A helical minibinder against an aminoglycoside phosphotransferase family protein

The starting design was a 76-residue minibinder that laid its first helix across the target, with its N-terminal loop and third helix touching on either side.

Starting binder: MRRRSLEARISILILYIADAVAFGIELSESDIRAAARRLGDDDDSAREIFDVAAERAEAFLNRRSKNGRPVFRFRR

The target was an aminoglycoside phosphotransferase family protein from Enterobacterales: MHIGRKQPIPQLTSLHDWFHDLKPAARIYGGILKQCAAISEDLLSSPRDVPTLHGDLHHANILDFGSSGWLAIDPKGLKGERGFDYANIFTNPDLGNPVSGIAVVPEIFKQRLNIVTETAGLDRERLLMWICAWCGLSAAWSLESNGPVTVTTKIAEMALSELHY

Predicted starting complex, target first:
């Protein structure tokens, strides 16, 4: 009996499952995470344009496209709304390299927002909501490991300001 | 590992170019093509990413110029 080993079927993680850490963290730490969690629940209850997603990605600065340290991790595919694939780009490269000081610049944030909405055909308000949701989730993960949340907090604040929260 | 859609990868390159322009950092065509190769799955997708991103970045950046002068131009 040569081939008795069953290949596992790849499973896509839903964005609903992917975001499971955010709500508990919002209850513990409060503050901006409560707003991010509320937004994430609104988004996840009414998904749009659901292709198979890439789980995450980062944008390197001009000197480094940044293989992410987080990639040492989970190559899972995600399924959920298309806009989420673009949201985590907004924390690059600062999330992996906070001294970069690129993603947290308000004028860069606004320019990135204009570019992505125009070139990817995304609704501006919905993309901003996904940016908040992502920043909240990323902050929740950082808090679990006692890491800094400065980058994610600043970017979430900029996104909330654009949403007039 | 599943890669982002081609559309998303094009957007990443556009942002890379636009960020460089905003910071006054010069990118050569060679630099941008190298970035496109890292984003692409093969030579064909890398070339498509480069072609589309360069065109869209140039159009976006020059449209926002207050003087009507090109803000950004490739040597193509």

Along the first helix, the binder's S11, I12, I14 and L15 met a largely nonpolar patch that included the target's Y86, I89, I115 and V116. All structures and outcomes here were computed from models of the interface, not measured. Each variant was made from the best design so far, the parent, and compared with it. Every swap was in the binder.

We begin with E7L. The glutamate had formed a salt bridge with the target's R82, hydrogen-bonded to Y86 and rested against A120. The modelled interface improved greatly, and this variant became the parent. Leucine kept only the A120 contact, and the binder shifted, losing hydrogen bonds from its R4 and A8. Those losses hardly explain a gain, though leucine may have avoided the cost of partly burying a charge.

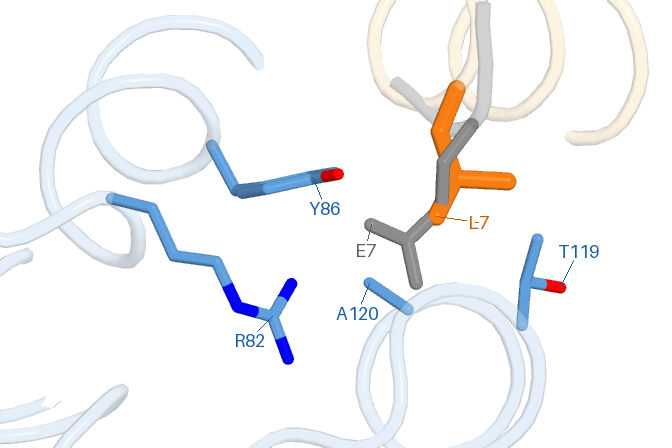
E7L beside target R82, Y86, T119 and A120, with the old side chain gray, the new one orange and target residues blue. Here and below, any dashes link polar atoms that lie close in one sampled model; some don't hold up in repeat predictions, and the text doesn't count them.

Next came R2H, D19F and E48D. Of the old residues, only D19 had a steady partner, a salt bridge with the target's R112. Predicted affinity was far lower, and no reliable bound arrangement emerged. Phenylalanine could not replace the charge pairing, which made it the likeliest cause.

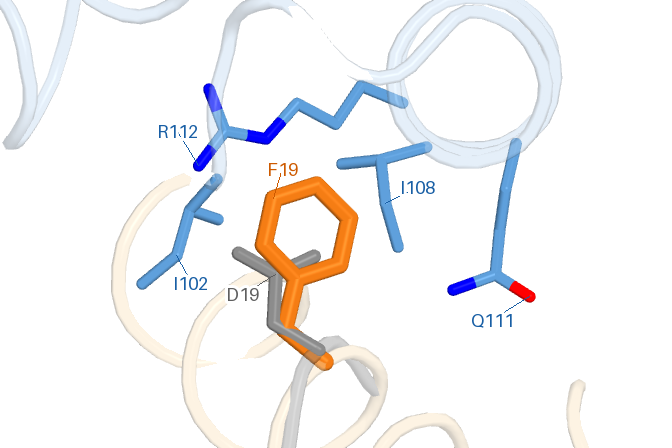
D19F near target I102, I108, Q111 and R112.

Another variant combined R4L, A8D and S11N. R4 had grazed the target's D85, while A8 and S11 lay against Y86. This was a poorer predicted binder. In a shifted pose, L4 met the target's L57, D8 paired with R82, and N11 hydrogen-bonded to Y86 and T119. But the binder's I12 and I14 lost packing, and the new polar bonds may not have repaid the cost of shedding water.

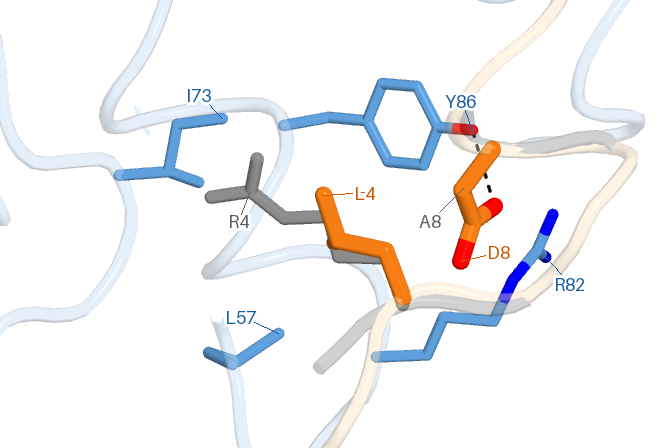
R4L and A8D with target L57, I73, R82 and Y86.

I12V and D19Y altered the residues facing the target's I89 and R112, respectively. The variant was expected to be a much weaker binder, and the model could not place it with confidence. Valine offered less reach and tyrosine no negative charge, so either might have contributed.

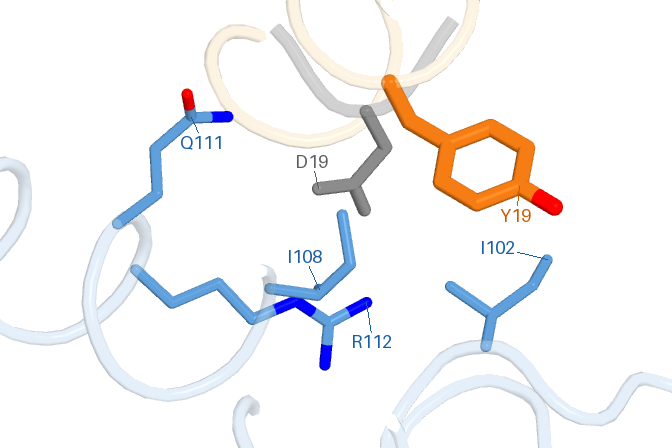
D19Y near target I102, I108, Q111 and R112.

L7V and I12F changed side chains that had rested on the target's A120 and I89. The modelled interface deteriorated. V7 still touched A120, and F12 spread across the target's L57, W70, Y86 and I89. The binder moved, however, and its F60 left the target's Q111. Perhaps the ring was too bulky or the valine too short.

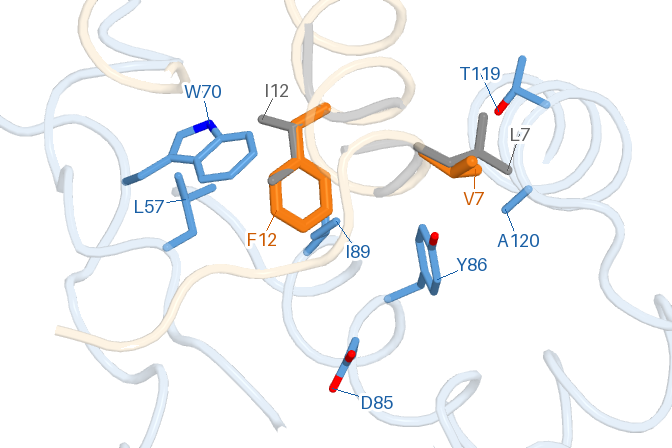
I12F and L7V among target L57, W70, D85, Y86, I89, T119 and A120.

D19W arrived with R56Q and R64H. D19 had paired with the target's R112, R56 had hydrogen-bonded to the backbone of T119, and R64 had brushed N114. Together the swaps were expected to hurt badly. No dependable pose remained, and the missing salt bridge was again a suspect.

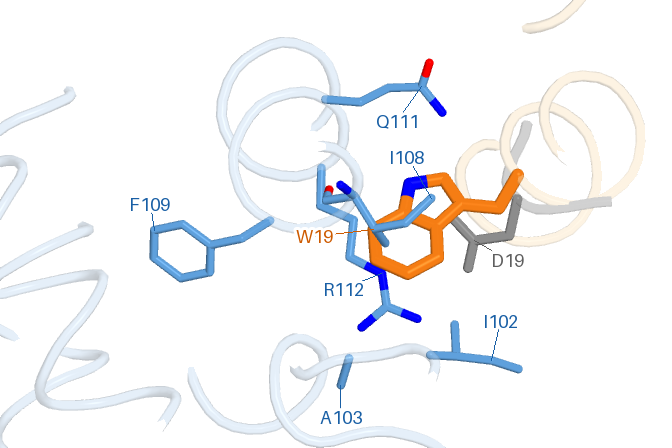
D19W near target I102, A103, I108, F109, Q111 and R112.

Then came S11V and I14Q. The serine had touched the target's Y86, and the isoleucine had lain on I115 and T119. This was a better predicted binder, and it became the parent. With the pose adjusted, V11 reached Y86, V116 and T119, while Q14 stayed on I115 and hydrogen-bonded to T119. Valine plausibly filled a greasy hollow while glutamine satisfied a nearby hydroxyl, but neither swap was tested alone.

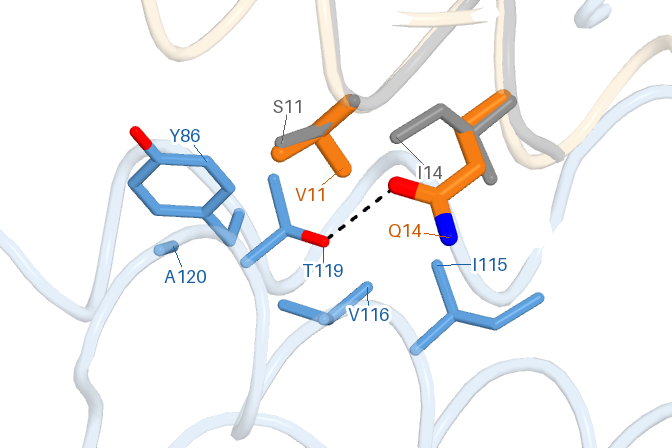
S11V and I14Q with target Y86, I115, V116, T119 and A120.

R3L replaced a loop arginine that only skimmed the target's D56. Predicted affinity was essentially unchanged, so the parent stayed. Leucine found the target's P75 in a shifted pose, apparently trading one marginal contact for another.

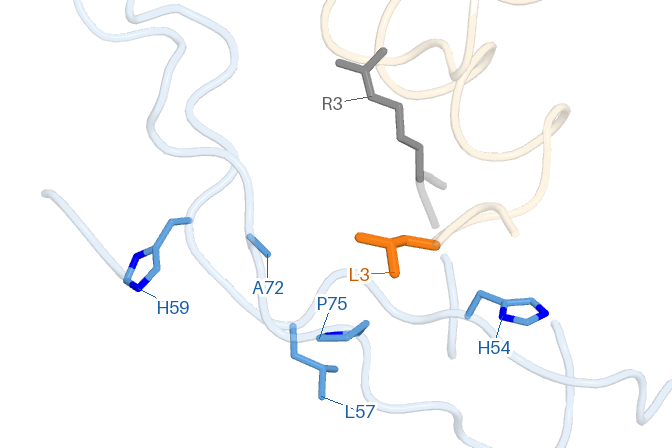
R3L near target H54, L57, H59, A72 and P75.

L7T was paired with Y16F. L7 now sat against the target's T119 and A120, and Y16 lightly touched F65. The modelled interface deteriorated sharply. T7 retained only A120, and F16 made glancing contact with the target's I62 and L63. Threonine is short, polar and less comfortable in a helix than leucine, which may have mattered, though the lost tyrosine hydroxyl could have too.

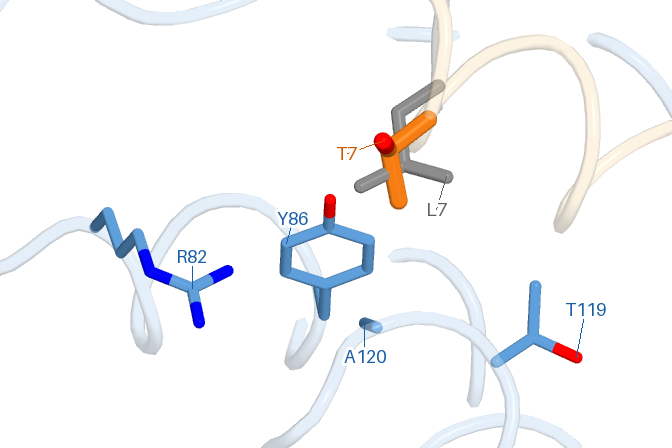
L7T beside target R82, Y86, T119 and A120.

V11D, Q14I and F23Q followed. V11 had nestled among the target's Y86, V116 and T119, Q14 had met I115 and T119, and F23 had covered I102 and I108. The result was a far poorer predicted binder with no convincing placement. Isoleucine had been tolerated at 14 before, so suspicion fell on the charge at 11 and the amide at 23, both replacing nonpolar packing.

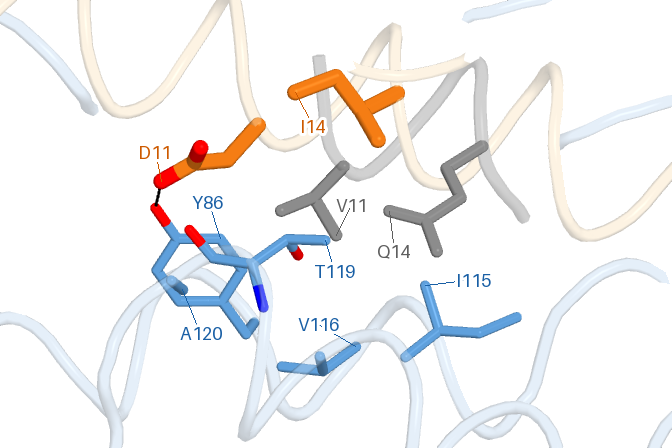
V11D and Q14I with target Y86, I115, V116, T119 and A120.

L7Y, L15K and F23I also ran along the first helix. L7 had touched the target's T119 and A120, L15 had lain against R112, I115 and V116, and F23 against I102 and I108. Predicted affinity was much lower, and the pose became uncertain. Lysine would have put a positive charge on a nonpolar patch beside an arginine, a plausible but unisolated cause.

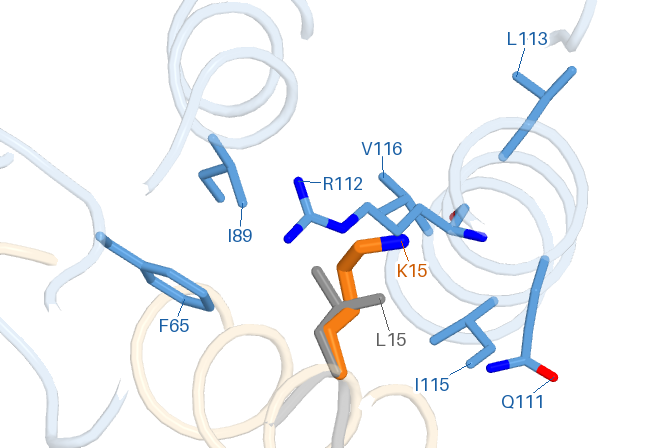
L15K among target F65, I89, Q111, R112, L113, I115 and V116.

A18K came with L39Q. The backbone of A18 had hydrogen-bonded to the target's Q111, while L39, in the second helix, had no lasting target contact. The pair was expected to hurt severely, and the model found no trustworthy complex. Lysine may have crowded a close approach, or glutamine may have unsettled the binder's own fold.

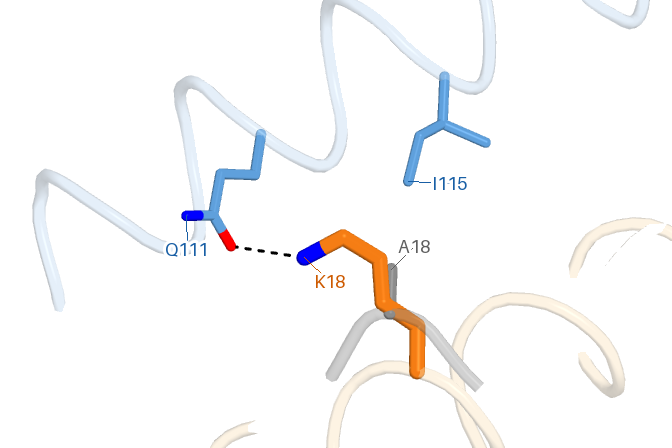
A18K beside target Q111 and I115.

R4Y changed an arginine that hydrogen-bonded to the target's N88 and the backbone of D85. The modelled interface held about level, and the parent was retained. Tyrosine leaned on the target's I73 and D85, so packing seemed to compensate for the lost bonds.

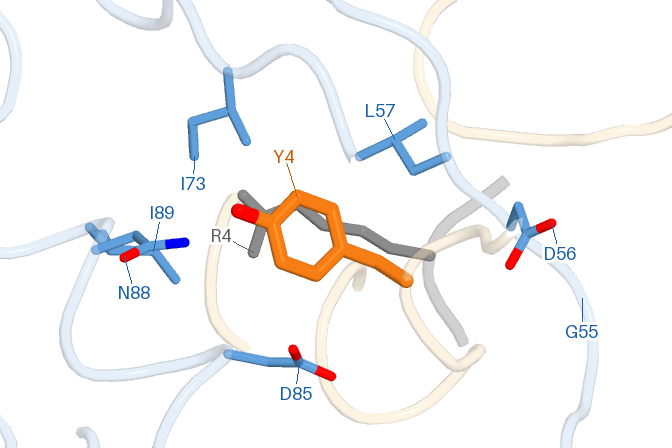
R4Y near target G55, D56, L57, I73, D85, N88 and I89.

R3K, D19V and F60W were tried together. R3 had grazed the target's D56, D19 had paired with R112, and F60 had rested on Q111, N114 and I115. This was expected to be a far weaker binder, and it lacked a credible pose. The salt bridge was gone, and tryptophan may also have been too large for its seat.

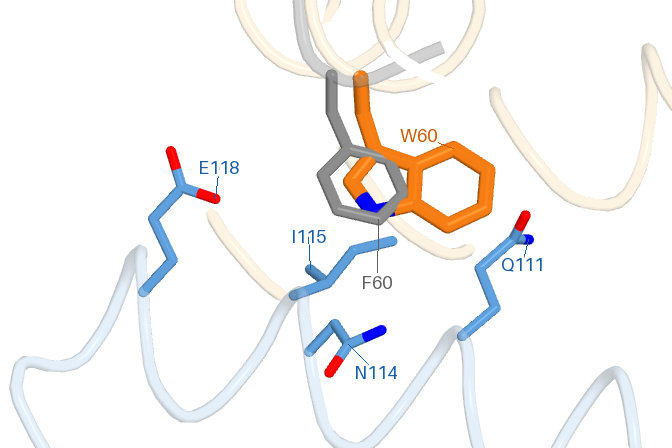
F60W beside target Q111, N114, I115 and E118.

R4Y returned alongside Q14F. R4 had bonded to the target's D85 and N88, and Q14 had touched I115 and bonded to T119. Predicted affinity scarcely moved, leaving the parent in place. Y4 met the target's I73, P75 and D85, and F14 stayed on I115, while the binder's V11 and F60 lost some packing. Position 14 thus seemed able to manage without its hydrogen bond.

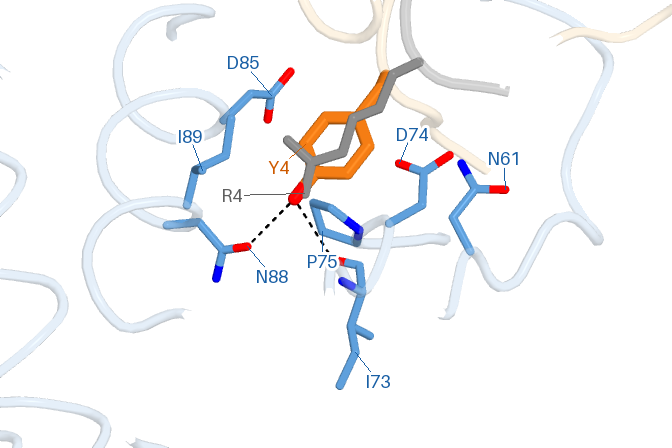
R4Y near target N61, I73, D74, P75, D85, N88 and I89.

In R3F, D19N and L39F, the old residues had respectively brushed the target's D56, paired with R112 and made no steady contact. The variant was a much poorer predicted binder, with no secure placement. Asparagine keeps roughly the shape of aspartate, hinting that the charge mattered, although either phenylalanine could have interfered.

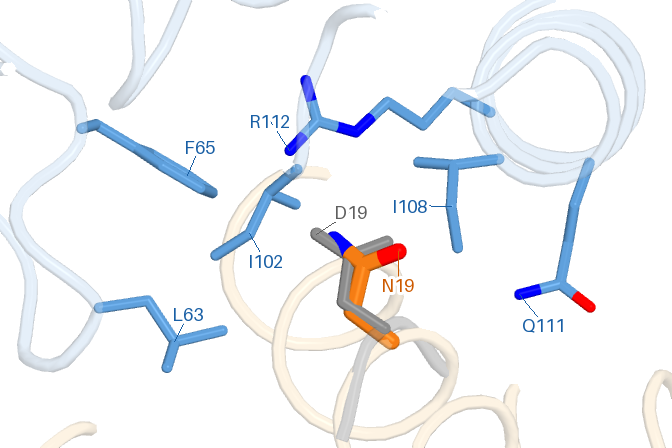
D19N near target L63, F65, I102, I108, Q111 and R112.

F23L was combined with R56K and A59D. F23 had covered the target's I102 and I108, R56 now lay against T119, and A59 had no regular partner. Predicted affinity was higher, and the variant became the parent. The pose shifted, yet L23 and K56 kept the same partners and D59 gained none, so the contacts did not explain the gain or single out a swap.

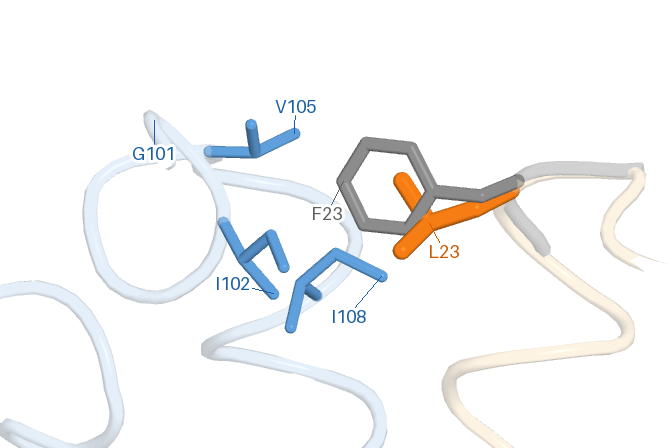
F23L beside target G101, I102, V105 and I108.

R2E reversed the charge of an arginine that now formed a salt bridge with the target's D85. The swap was expected neither to help nor to hurt, and it was not kept. E2 only skirted the target's D56, while the binder's R4 gave up its hydrogen bonds and took over the D85 salt bridge, possibly cushioning the loss.

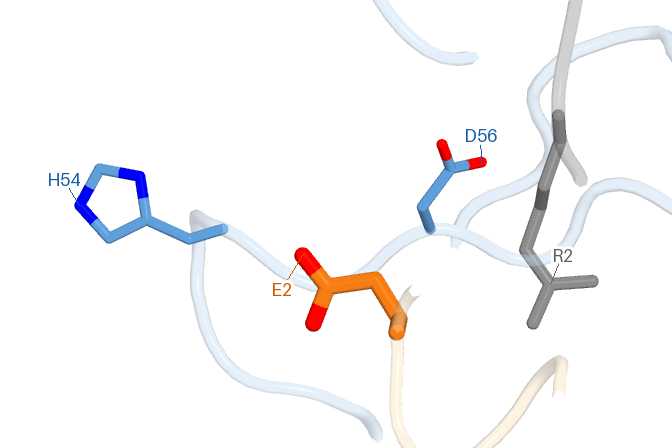
R2E near target H54 and D56.

The best design overall carried E7L, S11V, I14Q, F23L, R56K and A59D. It was a far better predicted binder than the start, with a confidently modelled interface.

Final binder: MRRRSLLARIVILQLYIADAVALGIELSESDIRAAARRLGDDDDSAREIFDVAAEKAEDFLNRRSKNGRPVFRFRR

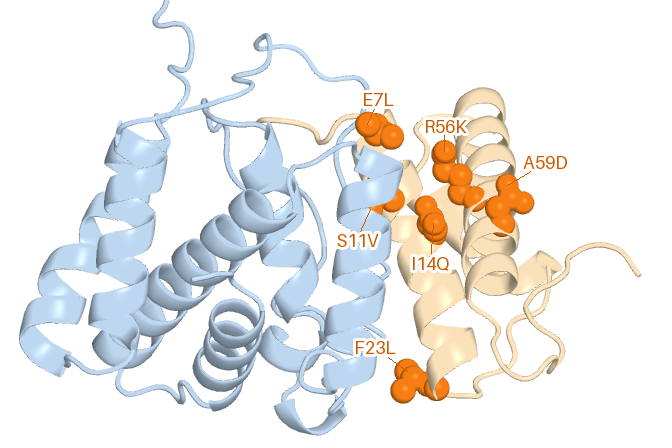
The final complex, with the target pale blue, the binder pale orange and side chains that differ from the start as orange spheres.

So what did this target want? The predictions favored a nonpolar stripe of binder V11, I12 and L15 over the target's Y86, I89, I115 and V116, with L23 on I102 and I108. Small residues at binder positions 8 and 18 sat close to the target's Y86 and Q111. Leucine at 7 gave the clearest gain, although it held no steady contact in the final model. From the third helix, F60 packed against the target's Q111, N114 and I115, and R63 paired with E118.

The predictions also favored keeping aspartate at binder position 19, opposite the target's R112, since every variant without it fared far worse. Binder positions 2 to 4 and 14 were more forgiving. The changes to avoid appeared to be charge at 11 or 15, bulk at 18 and shorter side chains at 7, though these, like the swaps at 19, were only ever tested alongside other changes.